A tryptophan on a β-strand is the landmark of this site on the growth inhibitor PemK from Sphingomonas. Valine, leucine and isoleucine side chains surround it, and a proline-rich loop and a helix lie nearby. The binder is a 126-residue nanobody, numbered sequentially along its chain rather than by an antibody convention. Every structure and outcome described here is computed, and none has been measured.

The target sequence is: MTDFRPGALARVPFPYVDKNRLSHRPAVVVAVVPDGPEGPLLWVLMVTSAENPRWPGDIDVIDNHAAVGLPAPSLIRTAKIATVAARDAEWRGDIGPDLWAAVCERLGRHAQAWQSA

The starting nanobody is: QVQLVESGGGLVQAGGSLRLSCAASGNISPINTVGWYRQTPGSQRELVATILIIGGKVAGNTNYVDSVKGRFTISGDNAKNTVYLQMSSLKPEDTAVYYCNLINTNLREGTSYEYWGQGTQVTVSS

A model of the two together, with the target as the first chain:
Amino acid sequence: MTDFRPGALARVPFPYVDKNRLSHRPAVVVAVVPDGPEGPLLWVLMVTSAENPRWPGDIDVIDNHAAVGLPAPSLIRTAKIATVAARDAEWRGDIGPDLWAAVCERLGRHAQAWQSA
Amino acid sequence: QVQLVESGGGLVQAGGSLRLSCAASGNISPINTVGWYRQTPGSQRELVATILIIGGKVAGNTNYVDSVKGRFTISGDNAKNTVYLQMSSLKPEDTAVYYCNLINTNLREGTSYEYWGQGTQVTVSS
Repeated sequence: MTDFRPGALARVPFPYVDKNRLSHRPAVVVAVVPDGPEGPLLWVLMVTSAENPRWPGDIDVIDNHAAVGLPAPSLIRTAKIATVAARDAEWRGDIGPDLWAAVCERLGRHAQAWQSA
Repeated sequence: QVQLVESGGGLVQAGGSLRLSCAASGNISPINTVGWYRQTPGSQRELVATILIIGGKVAGNTNYVDSVKGRFTISGDNAKNTVYLQMSSLKPEDTAVYYCNLINTNLREGTSYEYWGQGTQVTVSS
């Protein structure tokens, strides 16, 4: 089993847990919960195409997408957090310290906005 | 360095409710996954519920093991640095020692540190 760490890029099942859905998408690991019922659990941020409409808190990965393991220009969607089993995830790279710092800053902003609403 | 103190355990009849508390103290950096685990004698600890806390604030994301969905609720109180497990419709099979777990992720290093509380006994009589 691959040891994931915060800042890792993974391919994960998304967004459906339906057995008939085989869609996989890139995601950024933000935290790891060991010893879940089926092995470790990952908290992840979903990554989407840069061609999609922007959400507040999206982080552009446009010119540097290949360097971090993304096949196309992408958005790290920091407002879209999901939980997936680590056994269902495939390691694809690491977003690096600059993007990780941006992720953490955006997540701080989201937590504040959610409480204020 | 973080310290965790659980409270709220005890004896309760089946169908009853309890609220467990996990108070955290010490240097808590911005990304924390807080979980409740439980353990019966002769078994491994099993995850019950987790919550993601970012910047000292609840991010709103939770996860539950199937056997407690709809009966247990994990929540946080940012003002008290405390995470709760509200347990309702308790069953004898929920009898266990409940442990609070915190995994703290250091932003600069990307390194995670794990902390455990001492545990609190929950006993559900039939």

In the starting model, the nanobody's CDR1 and CDR2 loops meet the target's Trp43 and its neighbors Val33 and Ile81. Framework residues lie along the target loop from Pro34 to Pro37, while CDR3 reaches the target's Pro6, Trp100 and Cys104. Each variant carries one mutation in the nanobody and is compared with the baseline, the best design up to that point.

The first mutation, T50F, replaces a CDR2 threonine that only grazes the target's Val33 and Trp43. It is predicted to be tolerated, with no clear gain, and the baseline stands. The phenylalanine packs against both residues and also reaches the target's Leu41 and Thr83. Elsewhere, the binder's Leu47 leaves the target's Gly36, and the binder's Asn61 loses its packing on Trp43 and its hydrogen bond to the Ile81 backbone. The gains and losses may simply cancel.

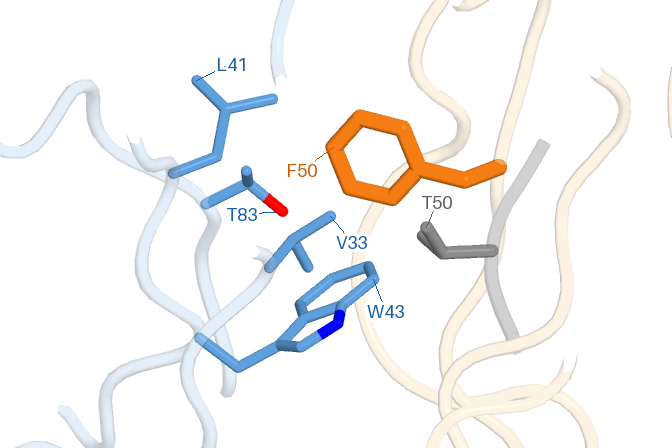
T50F beside the target's Val33, Leu41, Trp43 and Thr83, with the old side chain in gray, the new one in orange and target residues in blue. These views use one predicted model apiece and draw its polar contacts as dashes; the text follows the consensus of the predictions, so the two can differ.

T33F puts the same ring in CDR1, where the threonine rests on the target's Val33 and Trp43. The modelled interaction gets weaker, and the mutation is dropped. The variant has no reliable pose from which to read contacts, but a plausible explanation is that a space suited to threonine cannot hold a phenyl ring.

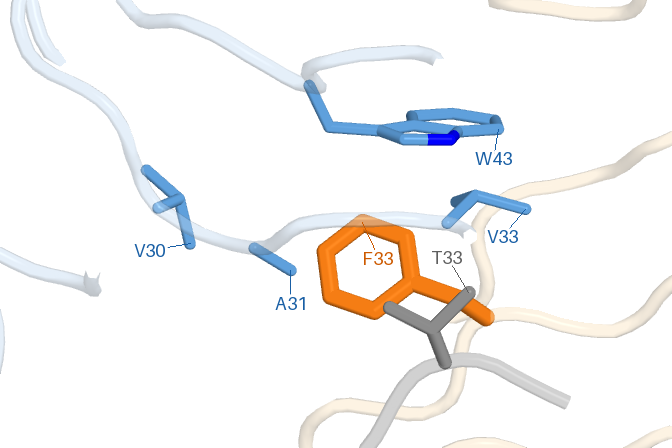
T33F with the target's Val30, Ala31, Val33 and Trp43.

In CDR3, I103F exchanges an isoleucine that packs against the target's Pro34. This is predicted to destabilize the complex, and isoleucine stays. The model cannot place the variant with confidence. Aromatic rings often stack well on proline, so the difficulty may lie in fitting a longer, flatter side chain into this particular spot.

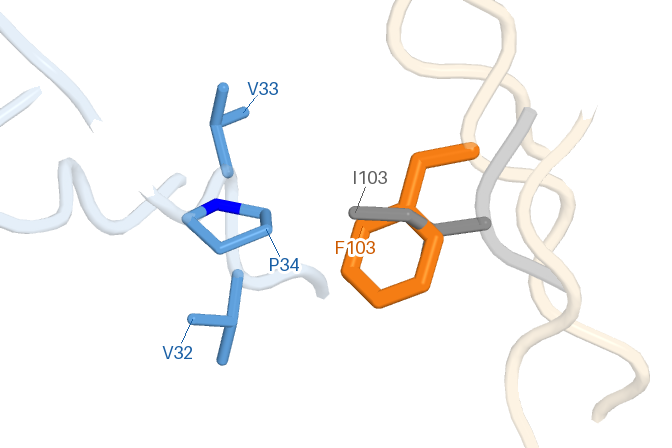
I103F with the target's Val32, Val33 and Pro34.

I31L moves the branch point of a CDR1 side chain that lightly brushes the target's Val30. The modelled interaction is about as strong as before, so the baseline is unchanged. Leucine makes the same marginal contact. The pose shifts, with the binder's Asn63 gaining a hydrogen bond to the target's Thr83 as Asn61 gives up its bond to the Ile81 backbone. This looks like an even trade.

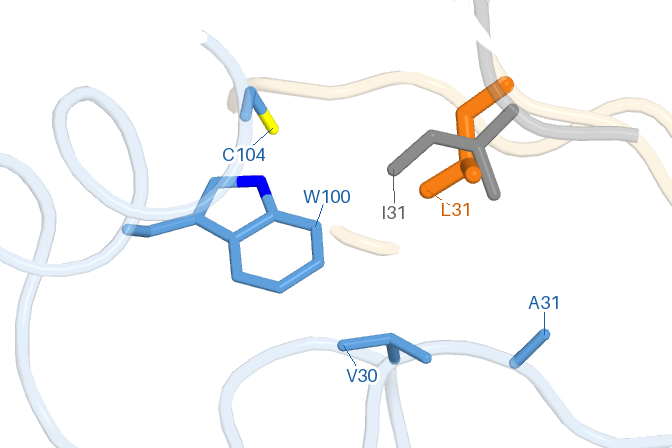
I31L with the target's Val30, Ala31, Trp100 and Cys104.

Next door, P30L replaces a CDR1 proline that has no consistent contact with the target. The modelled interface improves greatly, and this variant becomes the baseline. Leu30 packs on Cys104 and Gly108 of the target helix. Glycine has no side chain, so it leaves a shallow hollow on a helix surface that leucine is well shaped to cover. That new nonpolar contact probably explains the gain, although removing proline may also let the loop relax. The gain comes even though the binder's Asn61 loses its contacts with Trp43 and the Ile81 backbone.

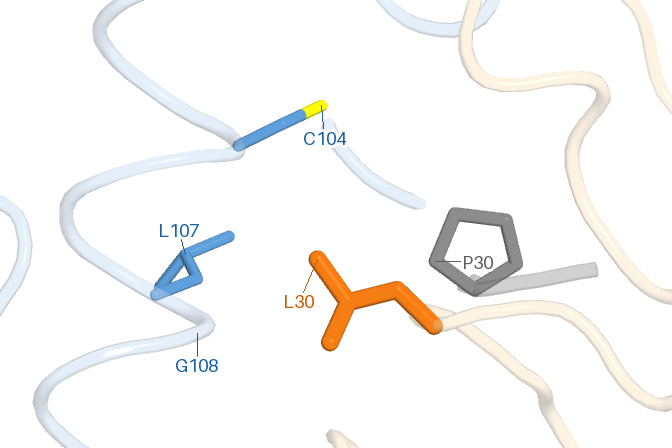
P30L with the target's Cys104, Leu107 and Gly108.

On this new baseline, L52N substitutes an amide for the CDR2 leucine that lies against the target's Trp43 and Ile81. The change is predicted to be severely damaging and is discarded. No dependable pose emerges. Asparagine is close to leucine in size, which points to polarity as the cause: an amide pressed against these hydrophobic side chains would shed water with little hydrogen bonding in return.

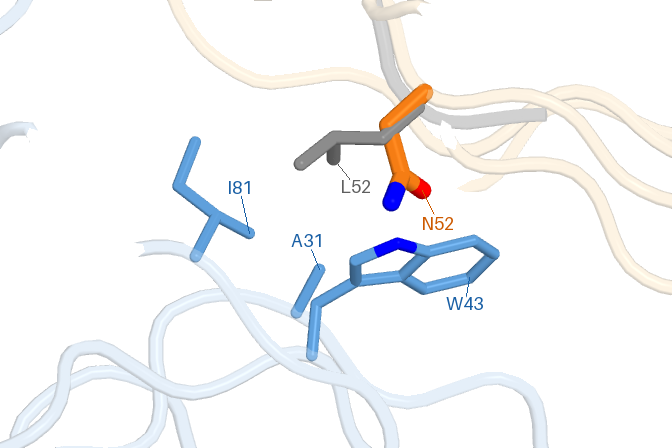
L52N, laid onto the baseline's pose, with the target's Ala31, Trp43 and Ile81.

K57H concerns a CDR2 lysine that, in the current baseline, packs on the target's Trp114. The modelled interaction gets much weaker, so lysine is retained. The histidine variant has no trustworthy placement. Lysine can lay its flexible hydrocarbon stem along an indole ring while keeping its charge in water, and the shorter, stiffer histidine may be unable to match that.

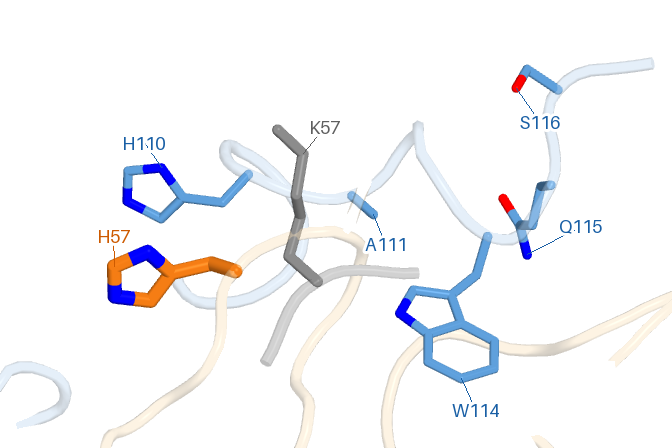
K57H with the target's His110, Ala111, Trp114, Gln115 and Ser116.

T33V returns to the binder threonine on the target's Val33 and Trp43, this time swapping its hydroxyl for a methyl group. The mutation is predicted to be tolerated but brings no advantage, and it is not carried forward. Valine makes only light contact with the target's Ala31, Val33 and Trp43. Taken with the phenylalanine result, this suggests that compact size matters more here than the hydroxyl does.

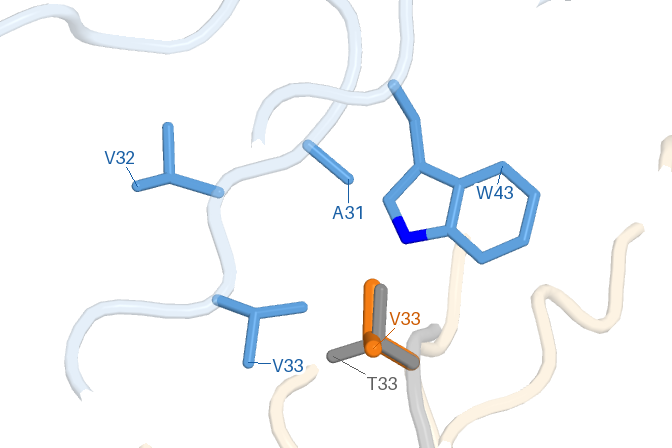
T33V with the target's Ala31, Val32, Val33 and Trp43.

T105D introduces a negative charge in CDR3, in place of a threonine that packs on the target's Pro6. The modelled interface deteriorates sharply, and the baseline holds. The prediction settles on no convincing arrangement of the two proteins. A carboxylate is costly to take out of water, and the largely nonpolar surface around Pro6 probably offers it little compensation.

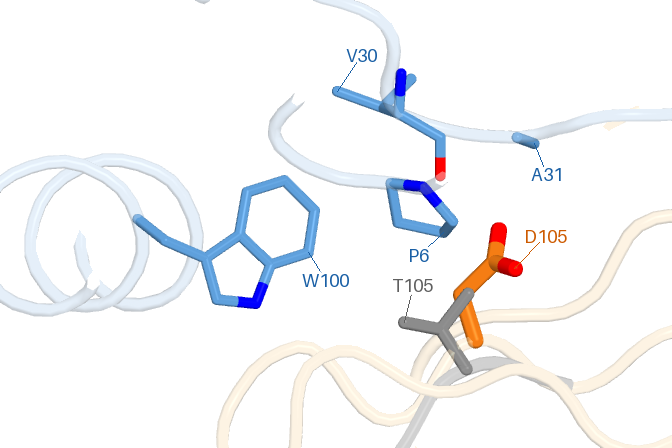
T105D, laid onto the baseline's pose, with the target's Pro6, Val30, Ala31 and Trp100.

Further along CDR3, S112R lengthens a serine that just reaches the target's Pro6. It is predicted to destabilize the complex and is set aside. The arginine makes only a glancing contact with the target's Pro34 and shows no salt bridge. It seems to add bulk and charge without finding a partner, though such slight contacts do not really explain the loss.

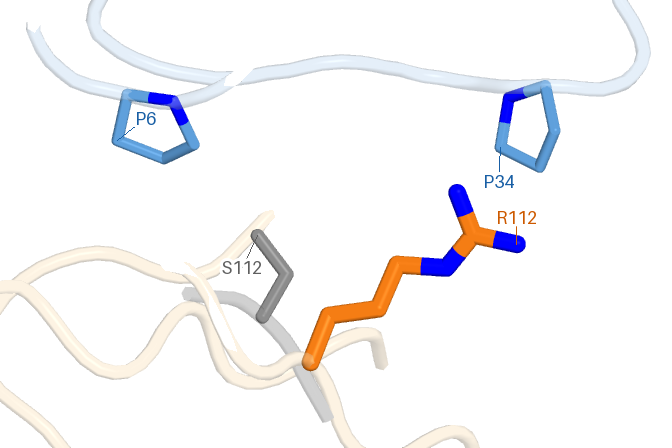
S112R with the target's Pro6 and Pro34.

G110L adds a side chain to a CDR3 glycine that skims the target's Arg5, Pro6 and Trp100. The modelled interaction becomes far weaker, and glycine is kept. The new contacts look harmless enough: leucine packs on Trp100, and the binder's Tyr37 trades packing on the target's Asp35 for a hydrogen bond to the Pro34 backbone. The binder's Glu114 even loses its close approach to the like-charged Asp35. Since these changes do not account for the result, one possibility is that the loop needs a backbone shape that glycine adopts more easily.

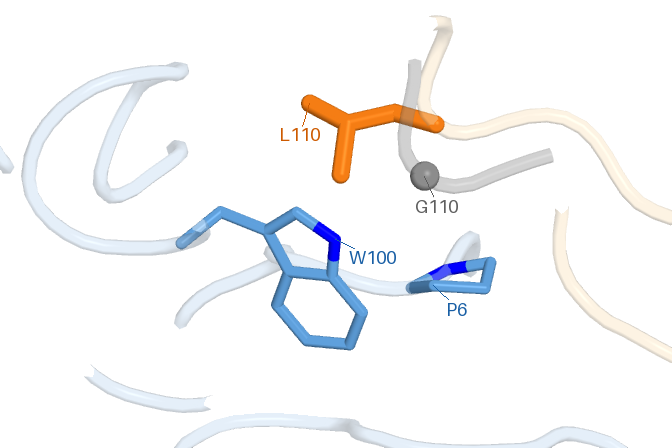
G110L with the target's Pro6 and Trp100.

A59V enlarges a CDR2 alanine that sits against the target's Trp114. This is predicted to be damaging, so the baseline remains. Valine packs on the target's Ile81 instead, and the binder's Asn63 loses contact with the target's Leu41. The branched side chain may not fit where the methyl group did, nudging this stretch of the nanobody out of place.

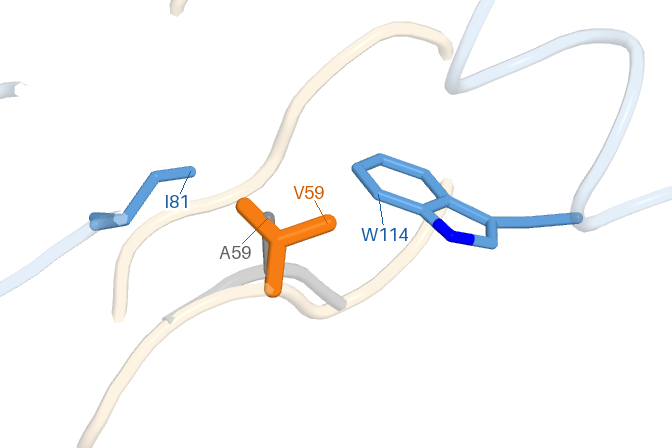
A59V with the target's Ile81 and Trp114.

T50F is now tested in the Leu30 background, where the threonine packs on the target's Trp43. This time the modelled interface deteriorates, and the mutation is left out. The ring again reaches the target's Val33, Leu41, Trp43 and Thr83. The binder's Thr33 gains a hydrogen bond to Trp43, but its Asn63 loses Leu41. In both backgrounds, then, phenylalanine adds contacts while a neighbor loses some. That exchange may cost more once the threonine is already well seated, so a mutation that is neutral in one design need not be neutral in the next.

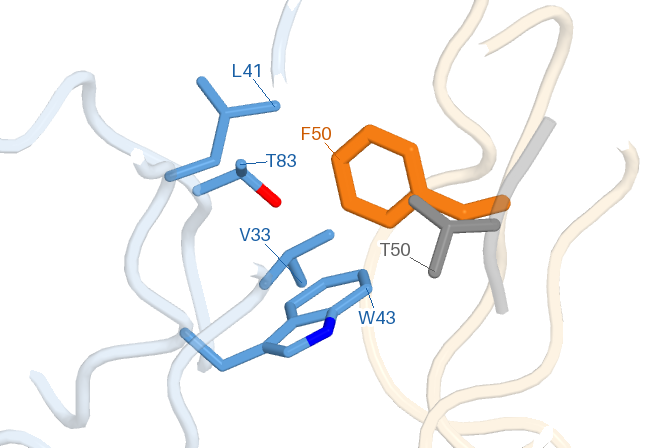
T50F in the Leu30 background, with the target's Val33, Leu41, Trp43 and Thr83.

L30K places a charged side chain where the binder's leucine covers the target's Cys104 and Gly108. The mutation is predicted to destabilize the complex strongly, and leucine stays. Lysine, like the original proline, makes no lasting contact with the target. Because lysine also frees the backbone from proline's constraint, the earlier gain is more likely to come from leucine's hydrophobic packing than from loop flexibility alone.

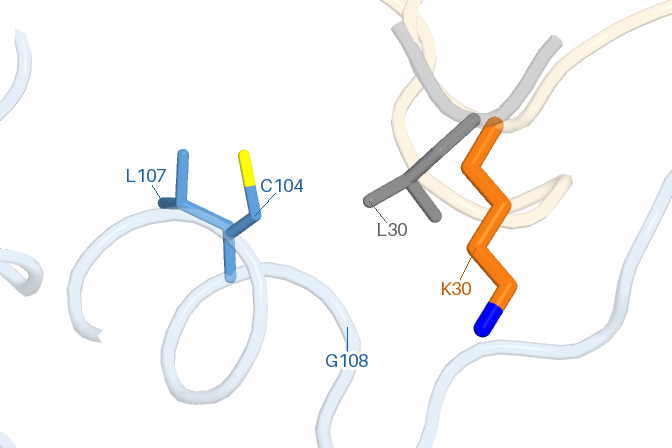
L30K with the target's Cys104, Leu107 and Gly108.

L107T shortens the binder's CDR3 leucine, which packs on the target's Cys104 and hydrogen bonds through its backbone to the target's Trp100. The change is predicted to be advantageous, and the variant becomes the baseline. Threonine preserves both interactions, so the contacts leave the gain unexplained. A smaller, more polar residue may fit more comfortably now that the binder's Leu30 also leans on Cys104.

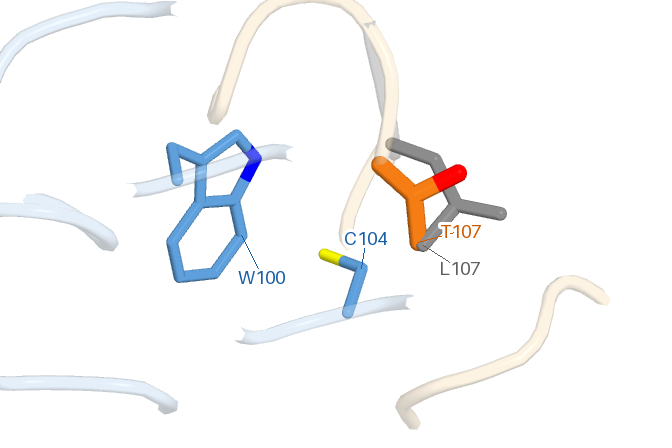
L107T with the target's Trp100 and Cys104.

The best design overall combines P30L and L107T. Its modelled interaction is much stronger than that of the starting nanobody, and its interface is predicted with confidence.

The final sequence is: QVQLVESGGGLVQAGGSLRLSCAASGNISLINTVGWYRQTPGSQRELVATILIIGGKVAGNTNYVDSVKGRFTISGDNAKNTVYLQMSSLKPEDTAVYYCNLINTNTREGTSYEYWGQGTQVTVSS

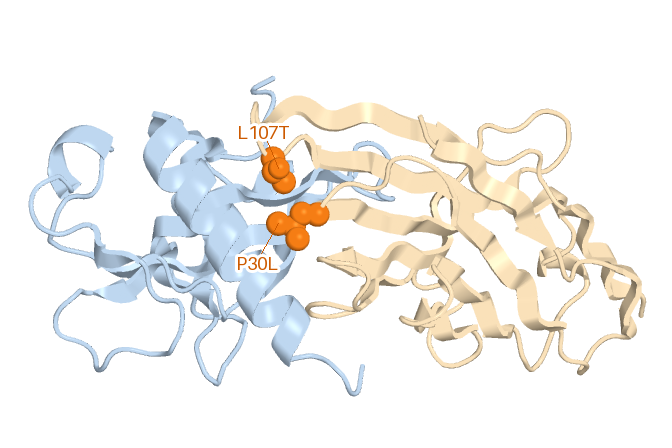
The final complex, with the target in pale blue, the nanobody in pale orange and the side chains that differ from the start as orange spheres.

The predictions favor a binder that covers this target's nonpolar patches with closely fitted side chains. At the target's Trp43, that means the binder's hydrophobic Leu52, which also meets Ile81, a compact threonine or valine at position 33, and threonine at position 50. Along the target helix, the models favor leucine at binder position 30 over Cys104 and Gly108, and threonine at position 107 beside Trp100 and Cys104. At the target's Trp114 they prefer the binder's long Lys57 and small Ala59. In CDR3, Ile103 on the target's Pro34, Thr105 on its Pro6 and a glycine at position 110 are best left in place. The framework's Asn61 and Asn63 hydrogen bond to the target's Thr83 in the final model, though neither is tested by mutation.

The same predictions argue against phenylalanine at binder positions 33, 50 and 103, added bulk at 59, 110 and 112, an amide at 52 and charge at 30 or 105. Extra contacts alone are a poor guide on this surface, where the largest predicted gain comes from placing an aliphatic side chain on an uncovered patch of helix.